# Tuning a minibinder against an Exiguobacterium NUDIX hydrolase

The starting design was a 64-residue minibinder with three helices, set against a NUDIX hydrolase from Exiguobacterium. Every structure and every effect on binding reported here came from computation, not experiment.

Target sequence: MKMDIKFTVGQQRFNHRAAAVIIKDGHLLIHRNVRDEFWALPGGRIQLMENGEAAIVREIKEELGLKAEVTRFLSVHENFFTYEDVSFHEVGFYYEVTILGDMAVTTEEFFGVEGEELIYRYVPIEQLETVKLYPEKLMKMIQCGEWSPLFSNEE

Starting binder: GLSAGEIKRIVHRALAQLYLAESLEEMIAILKQAEEEAKGNPQLRKMFERIRKAVEKELAKEQQ

The two are predicted to dock like this:
Amino acid sequence: MKMDIKFTVGQQRFNHRAAAVIIKDGHLLIHRNVRDEFWALPGGRIQLMENGEAAIVREIKEELGLKAEVTRFLSVHENFFTYEDVSFHEVGFYYEVTILGDMAVTTEEFFGVEGEELIYRYVPIEQLETVKLYPEKLMKMIQCGEWSPLFSNEE
Amino acid sequence: GLSAGEIKRIVHRALAQLYLAESLEEMIAILKQAEEEAKGNPQLRKMFERIRKAVEKELAKEQQ
């Protein structure tokens, strides 16, 4: 039974999501939907009665078939965006995450275990400017290793 | 100010309560409490204020 924390007010949809910062051998794991031209961090919606740490471990297992460990909480992101003509207000929890077990670090694209709708790859941290990674402020925090407890794309 | 852990706890609880709320008035009450808990962090308080104003706007439409 899935009870994703989400709600709608007027025409605005509110999501609550957990996202994983996974760095191995100086490379960041990113993903995108095959339909999209932009990248994001792996993750998914947080369910009722589930904390963000549990949500991200569950999502990594579902998407990649791998065990993961949350090593620390990094930040909260408030993200306003429009997707397929729907206005979203998303509040995301960002975690530092380690994949347990063998996973090759490759800059080539690959699929997860859920099918071929999501594409994954690793990108060298120093080359993050070469990809369109959202949210945009995330790149600097990852490269510098310094995290704001809360950040927003609203002034 | 608030630590990252405190911000996480306040946000998670508020959003779960909003998901479970049964009326726009209940949502407003939840958001006012969240804003009070967020007094130590102006950015967090403004986040909840933005949500509350959206709910208040919707409530005003229902009362026309």
């Amino acid at each position: 039974m899935k009870m994703d924390i989400k709600f709608t007010v007027g025409q605005q949809r509110f999501n609550h999501r957990a996202a994983a910062v996974i760095i191995k051998d100086g490379h960041l794991l990113i993903h995108r939907n095959v339909r999209d031209e932009f990248w994001a961090l792996p993750g998914g919606r947080i369910q009722l009665m589930e904390n963000g740490e549990a949500a991200i471990v569950r999502e990594i297992k579902e998407e990649l078939g791998l065990k993961a460990e949350v090593t620390r909480f990094l930040s909260v992101h408030e993200n306003f965006f429009t997707y397929e003509d729907v206005s979203f207000h998303e509040v995301g929890f960002y975690y530092e995450v380690t994949i347990l077990g063998d996973m090759a670090v490759t800059t080539e694209e690959f699929f997860g275990v859920e099918g071929e709708e999501l594409i994954y790859r690793y990108v060298p941290i120093e080359q993050l400017e070469t990809v369109k990674l959202y949210p945009e402020k995330l790149m600097k925090m990852i490269q510098c290793g310094e995290w704001s407890p809360l950040f927003s794309n609203e002034e | 100010g608030l630590s990252a852990g405190e911000i996480k706890r306040i946000v998670h609880r508020a959003l779960a309560q909003l998901y479970l709320a049964e009326s726009l008035e209940e949502m407003i009450a939840i958001l006012k409490q969240a804003e009070e808990e967020a007094k130590g962090n102006p950015q967090l308080r403004k986040m909840f204020e933005r949500i509350r104003k959206a709910v208040e706007k919707e409530l005003a439409k229902e009362q026309q």

The binder lay mostly across the target's β-strands. Helix 1 ran from target F73 and F93 toward F7 and L48, helix 2 touched target F7, and helix 3 stretched from target L150 past E78 to V9. Each step changed the running best, and swaps always refer to binder residues.

## Step 1: E58->M

Binder E58, on helix 3, rested against target V9 and G10. With methionine in its place, predicted binding was far weaker than for the starting design, which remained the running best.

M58 touched the same target residues, so the contacts did not explain the drop.

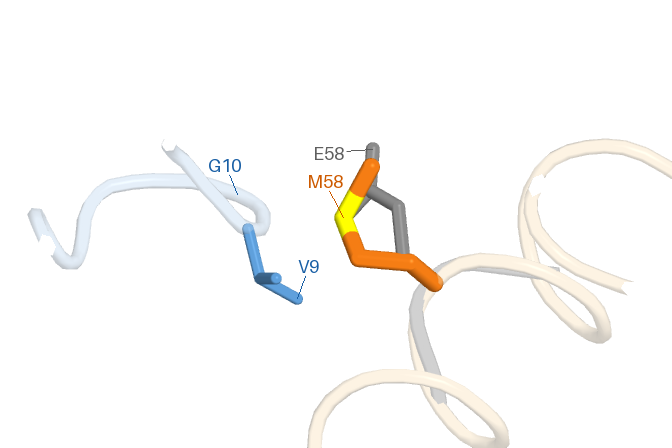
E58->M beside target V9 and G10, with the old side chain in gray, the new one in orange and target residues in blue. These views use one predicted model apiece and draw its polar contacts as dashes; the discussion ignores those that don't recur across predictions.

## Step 2: L15->P

Binder L15, on helix 1, packed against target F7, H16 and V91. Introducing proline lowered predicted binding, and the swap was dropped.

P15 touched target F14 and H16 but no longer F7 or V91, and binder H12 lost its hydrogen bond to target H16. Contacts gained elsewhere did not compensate. Proline's short ring probably could not fill the space leucine had occupied.

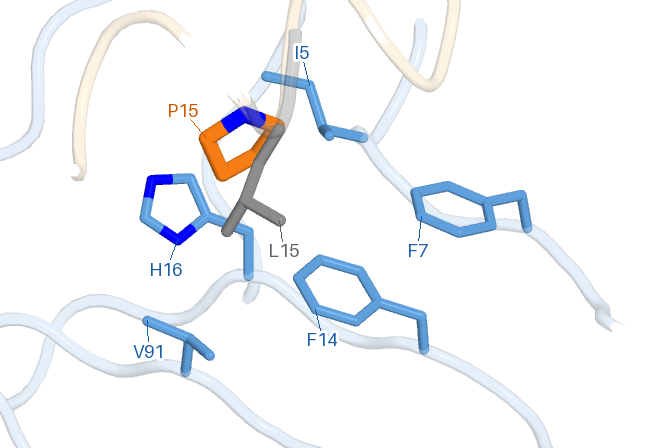
L15->P with target I5, F7, F14, H16 and V91.

## Step 3: A4->L

Binder A4, near the start of helix 1, touched target F73. The leucine variant came out ahead in the prediction and became the running best.

L4 kept target F73 and also reached L74 and P149. Elsewhere, binder Q43 gained a hydrogen bond to the backbone of target L150, while binder I7 eased away from target V76. The longer side chain likely covered a hydrophobic patch beyond alanine's reach.

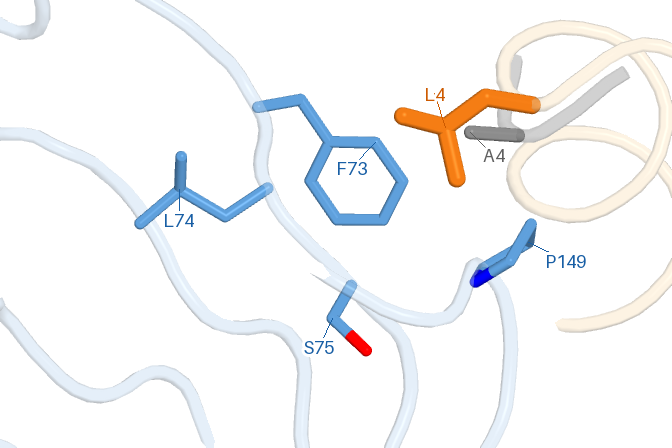
A4->L with target F73, L74, S75 and P149.

## Step 4: I7->P and E58->D

Binder I7 only grazed target V76 and P149, while binder E58 lay against target V9 and G10. With both swaps in place, computed binding was far weaker than for the running best, and neither was kept.

The complex could not be modelled with confidence, leaving no contacts to interpret. Proline may have disturbed helix 1, but its effect could not be separated from the aspartate's.

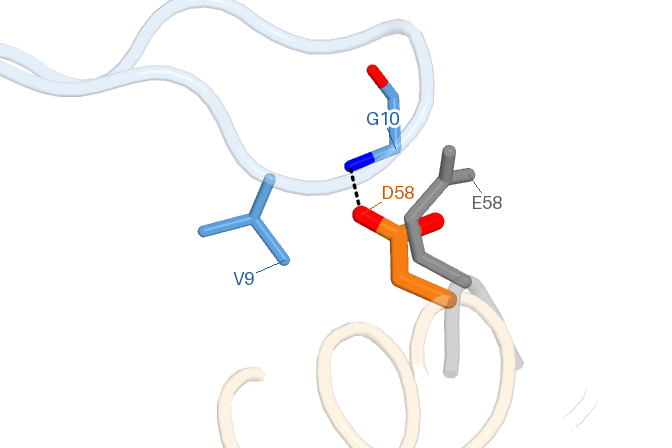
E58->D with target V9 and G10.

## Step 5: K8->M

Binder K8 formed a salt bridge with target E53 and packed against target F73 and F93. Introducing methionine reduced predicted binding, so lysine stayed.

M8 preserved the aromatic contacts but lost the salt bridge. Lysine seemed to do two jobs, laying its hydrocarbon stem against the rings and offering its charged tip to the glutamate. Methionine could do only the first.

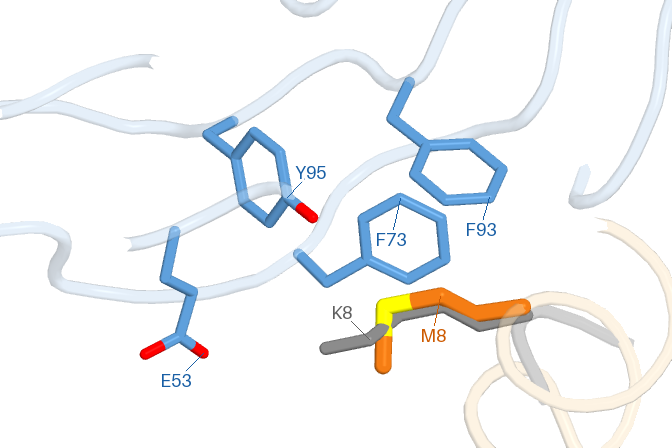
K8->M with target E53, F73, F93 and Y95.

## Step 6: L18->Y and I51->V

Binder L18 leaned on target F7, and binder I51 on target F14 and H89. This pair fell far behind the running best in the prediction and was discarded.

Y18 still touched target F7, whereas V51 lost target F14 and only brushed H89. The smaller valine may have left a gap, though the bulky tyrosine could also have contributed.

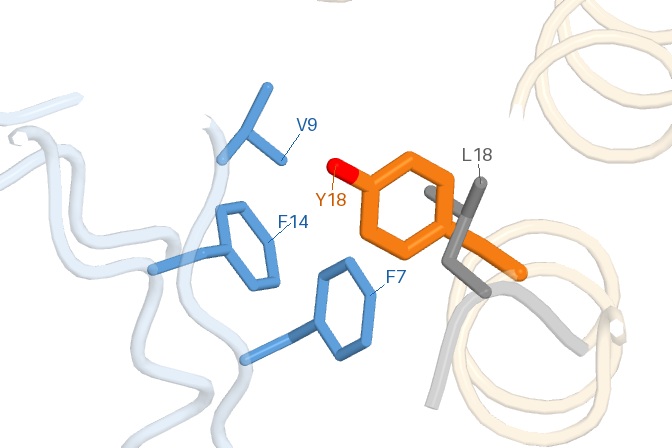
L18->Y with target F7, V9 and F14.

## Step 7: K8->H and M47->N

Binder K8 paired with target E53 while lying against F73 and F93, and binder M47 packed against target E78 and V91. With both swaps, binding was predicted to be much weaker, and the running best stood.

H8 kept the aromatic contacts and added a hydrogen bond to target Y95, but lost the salt bridge. N47 lost target V91, and binder Q43 lost its backbone hydrogen bond. Giving up both a charge pair and hydrophobic packing plausibly outweighed the new bond, although the cost could not be divided between the swaps.

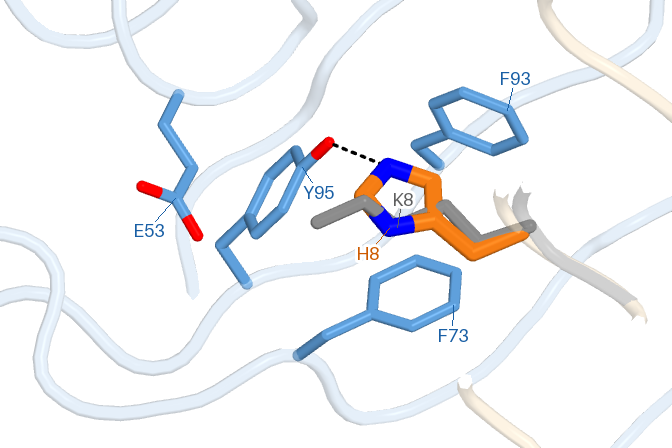
K8->H with target E53, F73, F93 and Y95.

## Step 8: Y19->Q and Q43->Y

Binder Y19 covered target M3, I5, K6 and L48. Binder Q43 touched target L150 and hydrogen-bonded to its backbone. Introducing the two swaps lowered computed binding, and both were set aside.

Q19 hydrogen-bonded to the backbone of target D4 and K6 and kept I5 and L48, but lost M3. Y43 touched target L150 without the hydrogen bond. Either that loss or the removal of the broad ring at binder position 19 might have been responsible.

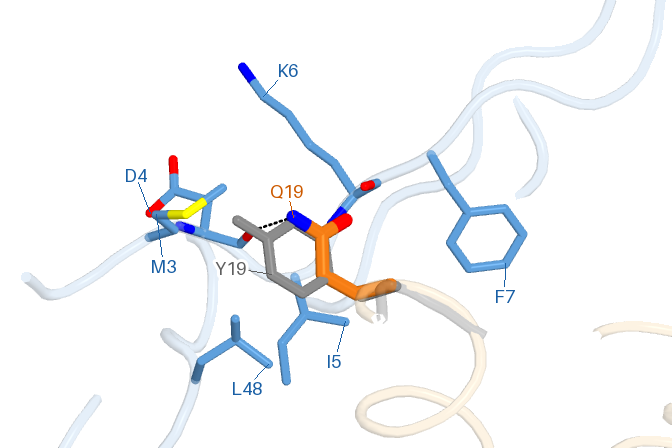
Y19->Q with target M3, D4, I5, K6, F7 and L48.

## Step 9: I51->M and A54->V

On helix 3, binder I51 packed against target F14 and H89, while binder A54 hardly reached target V9 and Q12. The pair was predicted to outperform the running best and replaced it, joining L4.

M51 retained isoleucine's partners, and V54 settled against target V9, Q12 and F14. Valine may have filled spare room while flexible methionine fitted alongside it, but neither swap could be credited alone.

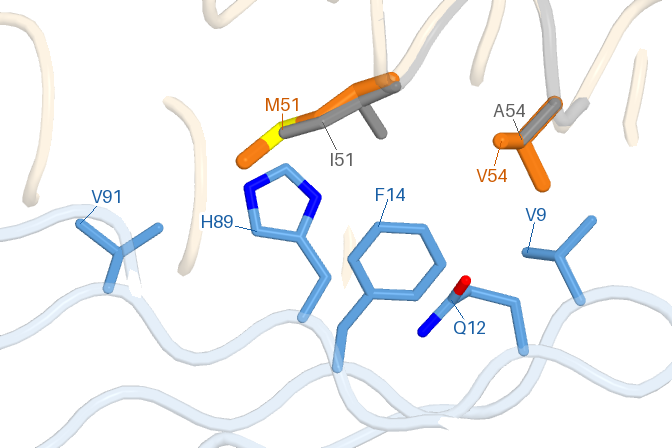
I51->M and A54->V with target V9, Q12, F14, H89 and V91.

## Step 10: R50->Q

Binder R50 made a salt bridge with target E78 and touched target E154. With glutamine in place, predicted binding was about the same as for the running best, which kept its arginine.

Q50 only skimmed target E78 and F80. The lost salt bridge apparently added little, perhaps because water competed for those charges.

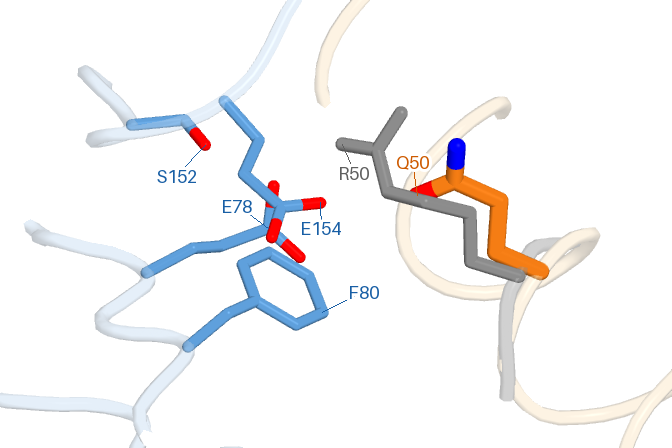
R50->Q with target E78, F80, S152 and E154.

## Step 11: L18->V and E58->L

Binder L18 touched target F7, and binder E58 touched target V9 and G10. Introducing valine and leucine weakened modelled binding, so neither was carried forward.

Both new residues kept their partners, but binder L15 lost target F7, and binder M27 lost target F7 and V9. Shortening position 18 may have loosened this hydrophobic cluster, though a cost from L58 could not be excluded.

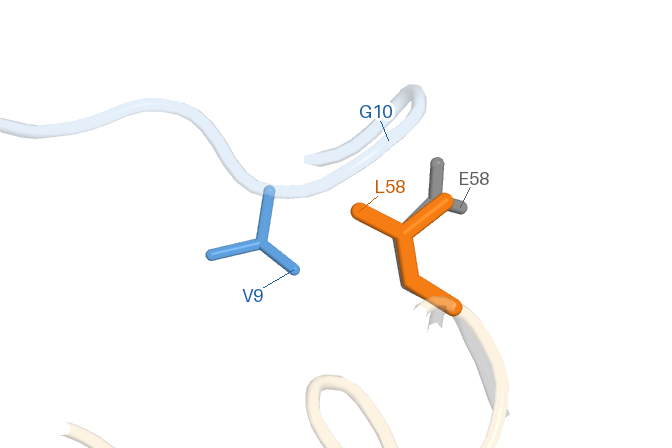
E58->L with target V9 and G10.

## Step 12: L18->K

Binder L18, which packed against target F7, was now changed alone. The lysine variant came out far behind in the prediction and was rejected.

K18 still reached target F7, but binder L15 lost that contact, binder M27 lost target V9, and binder H12 lost its hydrogen bond to target H16. A charge probably suited this greasy cluster poorly. Together with steps 6 and 11, this suggested that leucine's shape and hydrophobicity both mattered.

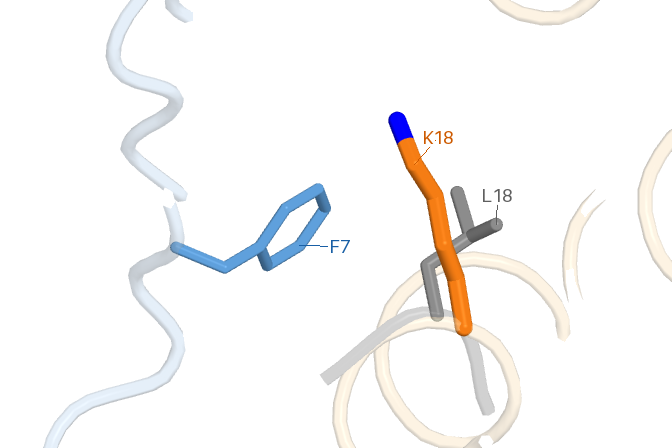
L18->K with target F7.

## Step 13: V11->P and L20->K

On helix 1, binder V11 touched target F93 and binder L20 touched target L48. With both swaps in place, computed binding was essentially unchanged, and the running best was retained.

P11 and K20 kept those partners, while binder I7 moved against target V76 and P149 and binder R50 met target F80. Proline usually strains a helix, but here its ring may have stood in for valine, just as lysine's stem may have for leucine.

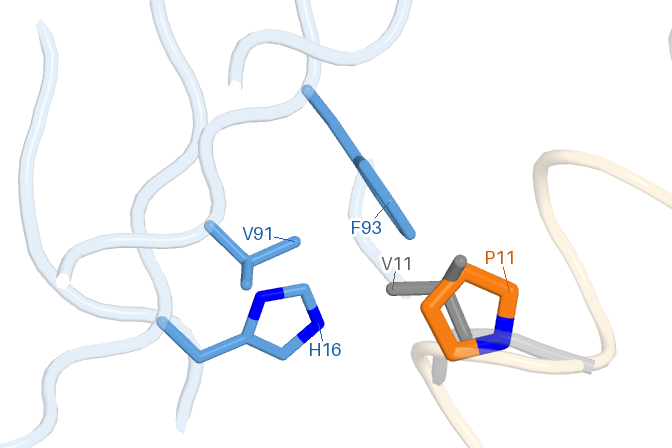
V11->P with target H16, V91 and F93.

## Step 14: E58->R

Binder E58 still lay against target V9 and G10. Introducing arginine left predicted binding roughly intact, and the swap was not adopted.

R58 made the same contacts despite the reversed charge, suggesting that the negative charge was not essential.

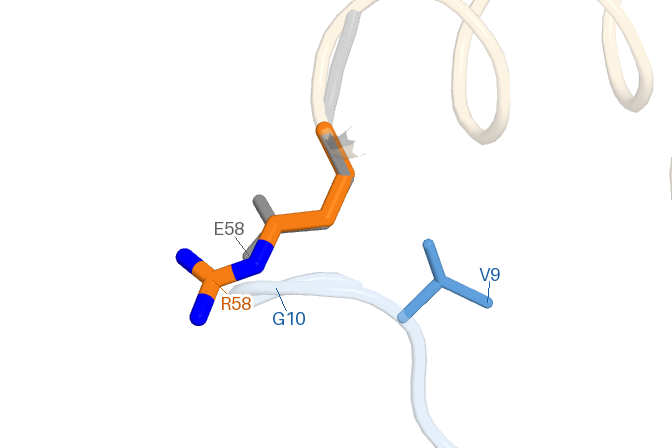
E58->R with target V9 and G10.

## Step 15: E58->V

The same glutamate, beside target V9 and G10, was swapped for a short, branched residue. The variant came out about level in the prediction, so the running best stayed.

V58 kept both contacts, although binder V54 lost target Q12 and F14. Position 58 seemed to accept quite different side chains in this design, which left the result for methionine in the starting design unexplained.

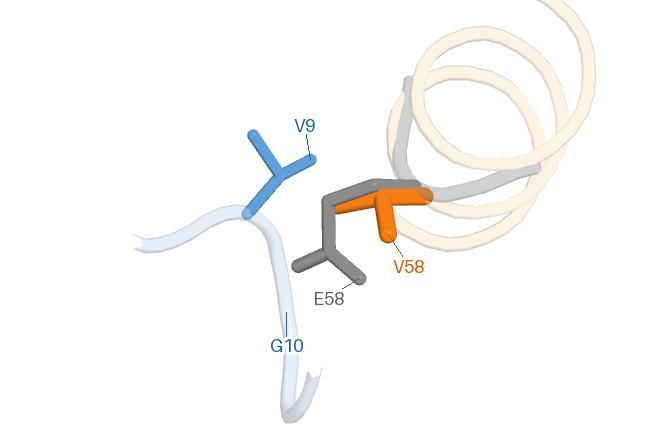
E58->V with target V9 and G10.

## Step 16: M47->K and E58->V

Binder M47 packed against target E78 and V91, and binder E58 against target V9 and G10. With both swaps, predicted binding was far weaker than for the running best, and neither was kept.

V58 held its contacts. K47 formed a salt bridge with target E78 and touched L150, but lost V91. Binder R50 lost its own bridge to target E78, and binder M27 lost target F7. Since E58->V alone had been neutral, M47->K was the likely cause. As with asparagine in step 7, a polar replacement had given up hydrophobic packing on target V91.

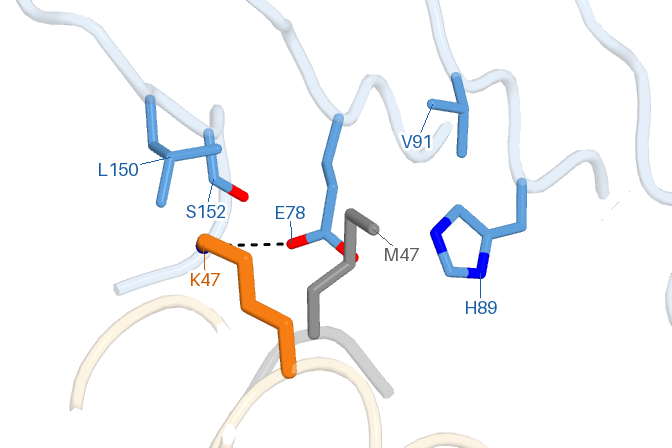
M47->K with target E78, H89, V91, L150 and S152.

## The final design

The best design overall came from step 9 and carried A4->L, I51->M and A54->V. Its interface was modelled with confidence, and it was predicted to bind far better than the start.

Final binder: GLSLGEIKRIVHRALAQLYLAESLEEMIAILKQAEEEAKGNPQLRKMFERMRKVVEKELAKEQQ

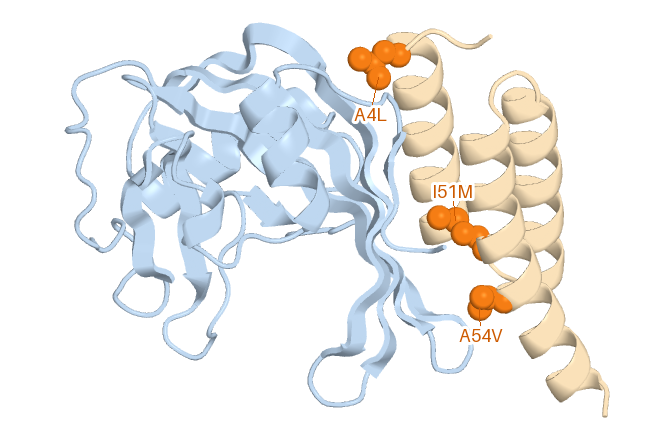
The final complex, with the target in pale blue, the binder in pale orange and the side chains that differ from the start as orange spheres.

## What this target wants from a binder

The predictions favored close hydrophobic packing on the target's strands. On helix 1, that meant leucine at position 4 against target F73, L74 and P149, and leucines at 15 and 18 around target F7. On helix 3, it meant methionine at 47 against target V91, with M51 and V54 together covering target V9, F14 and H89.

The charge pair with the clearest support joined binder K8 to target E53, whereas the bridge from binder R50 to target E78 appeared dispensable. Binder Y19 and Q43 were better kept than replaced together. Positions 11 and 20 tolerated a joint change, and position 58 accepted arginine or valine, though methionine there was predicted to be costly in the starting design.

The predictions argued against proline at binder position 15, a charge at 18, polar residues at 47 and loss of the positive charge at 8. New hydrogen bonds or salt bridges did not rescue designs that gave up hydrophobic packing.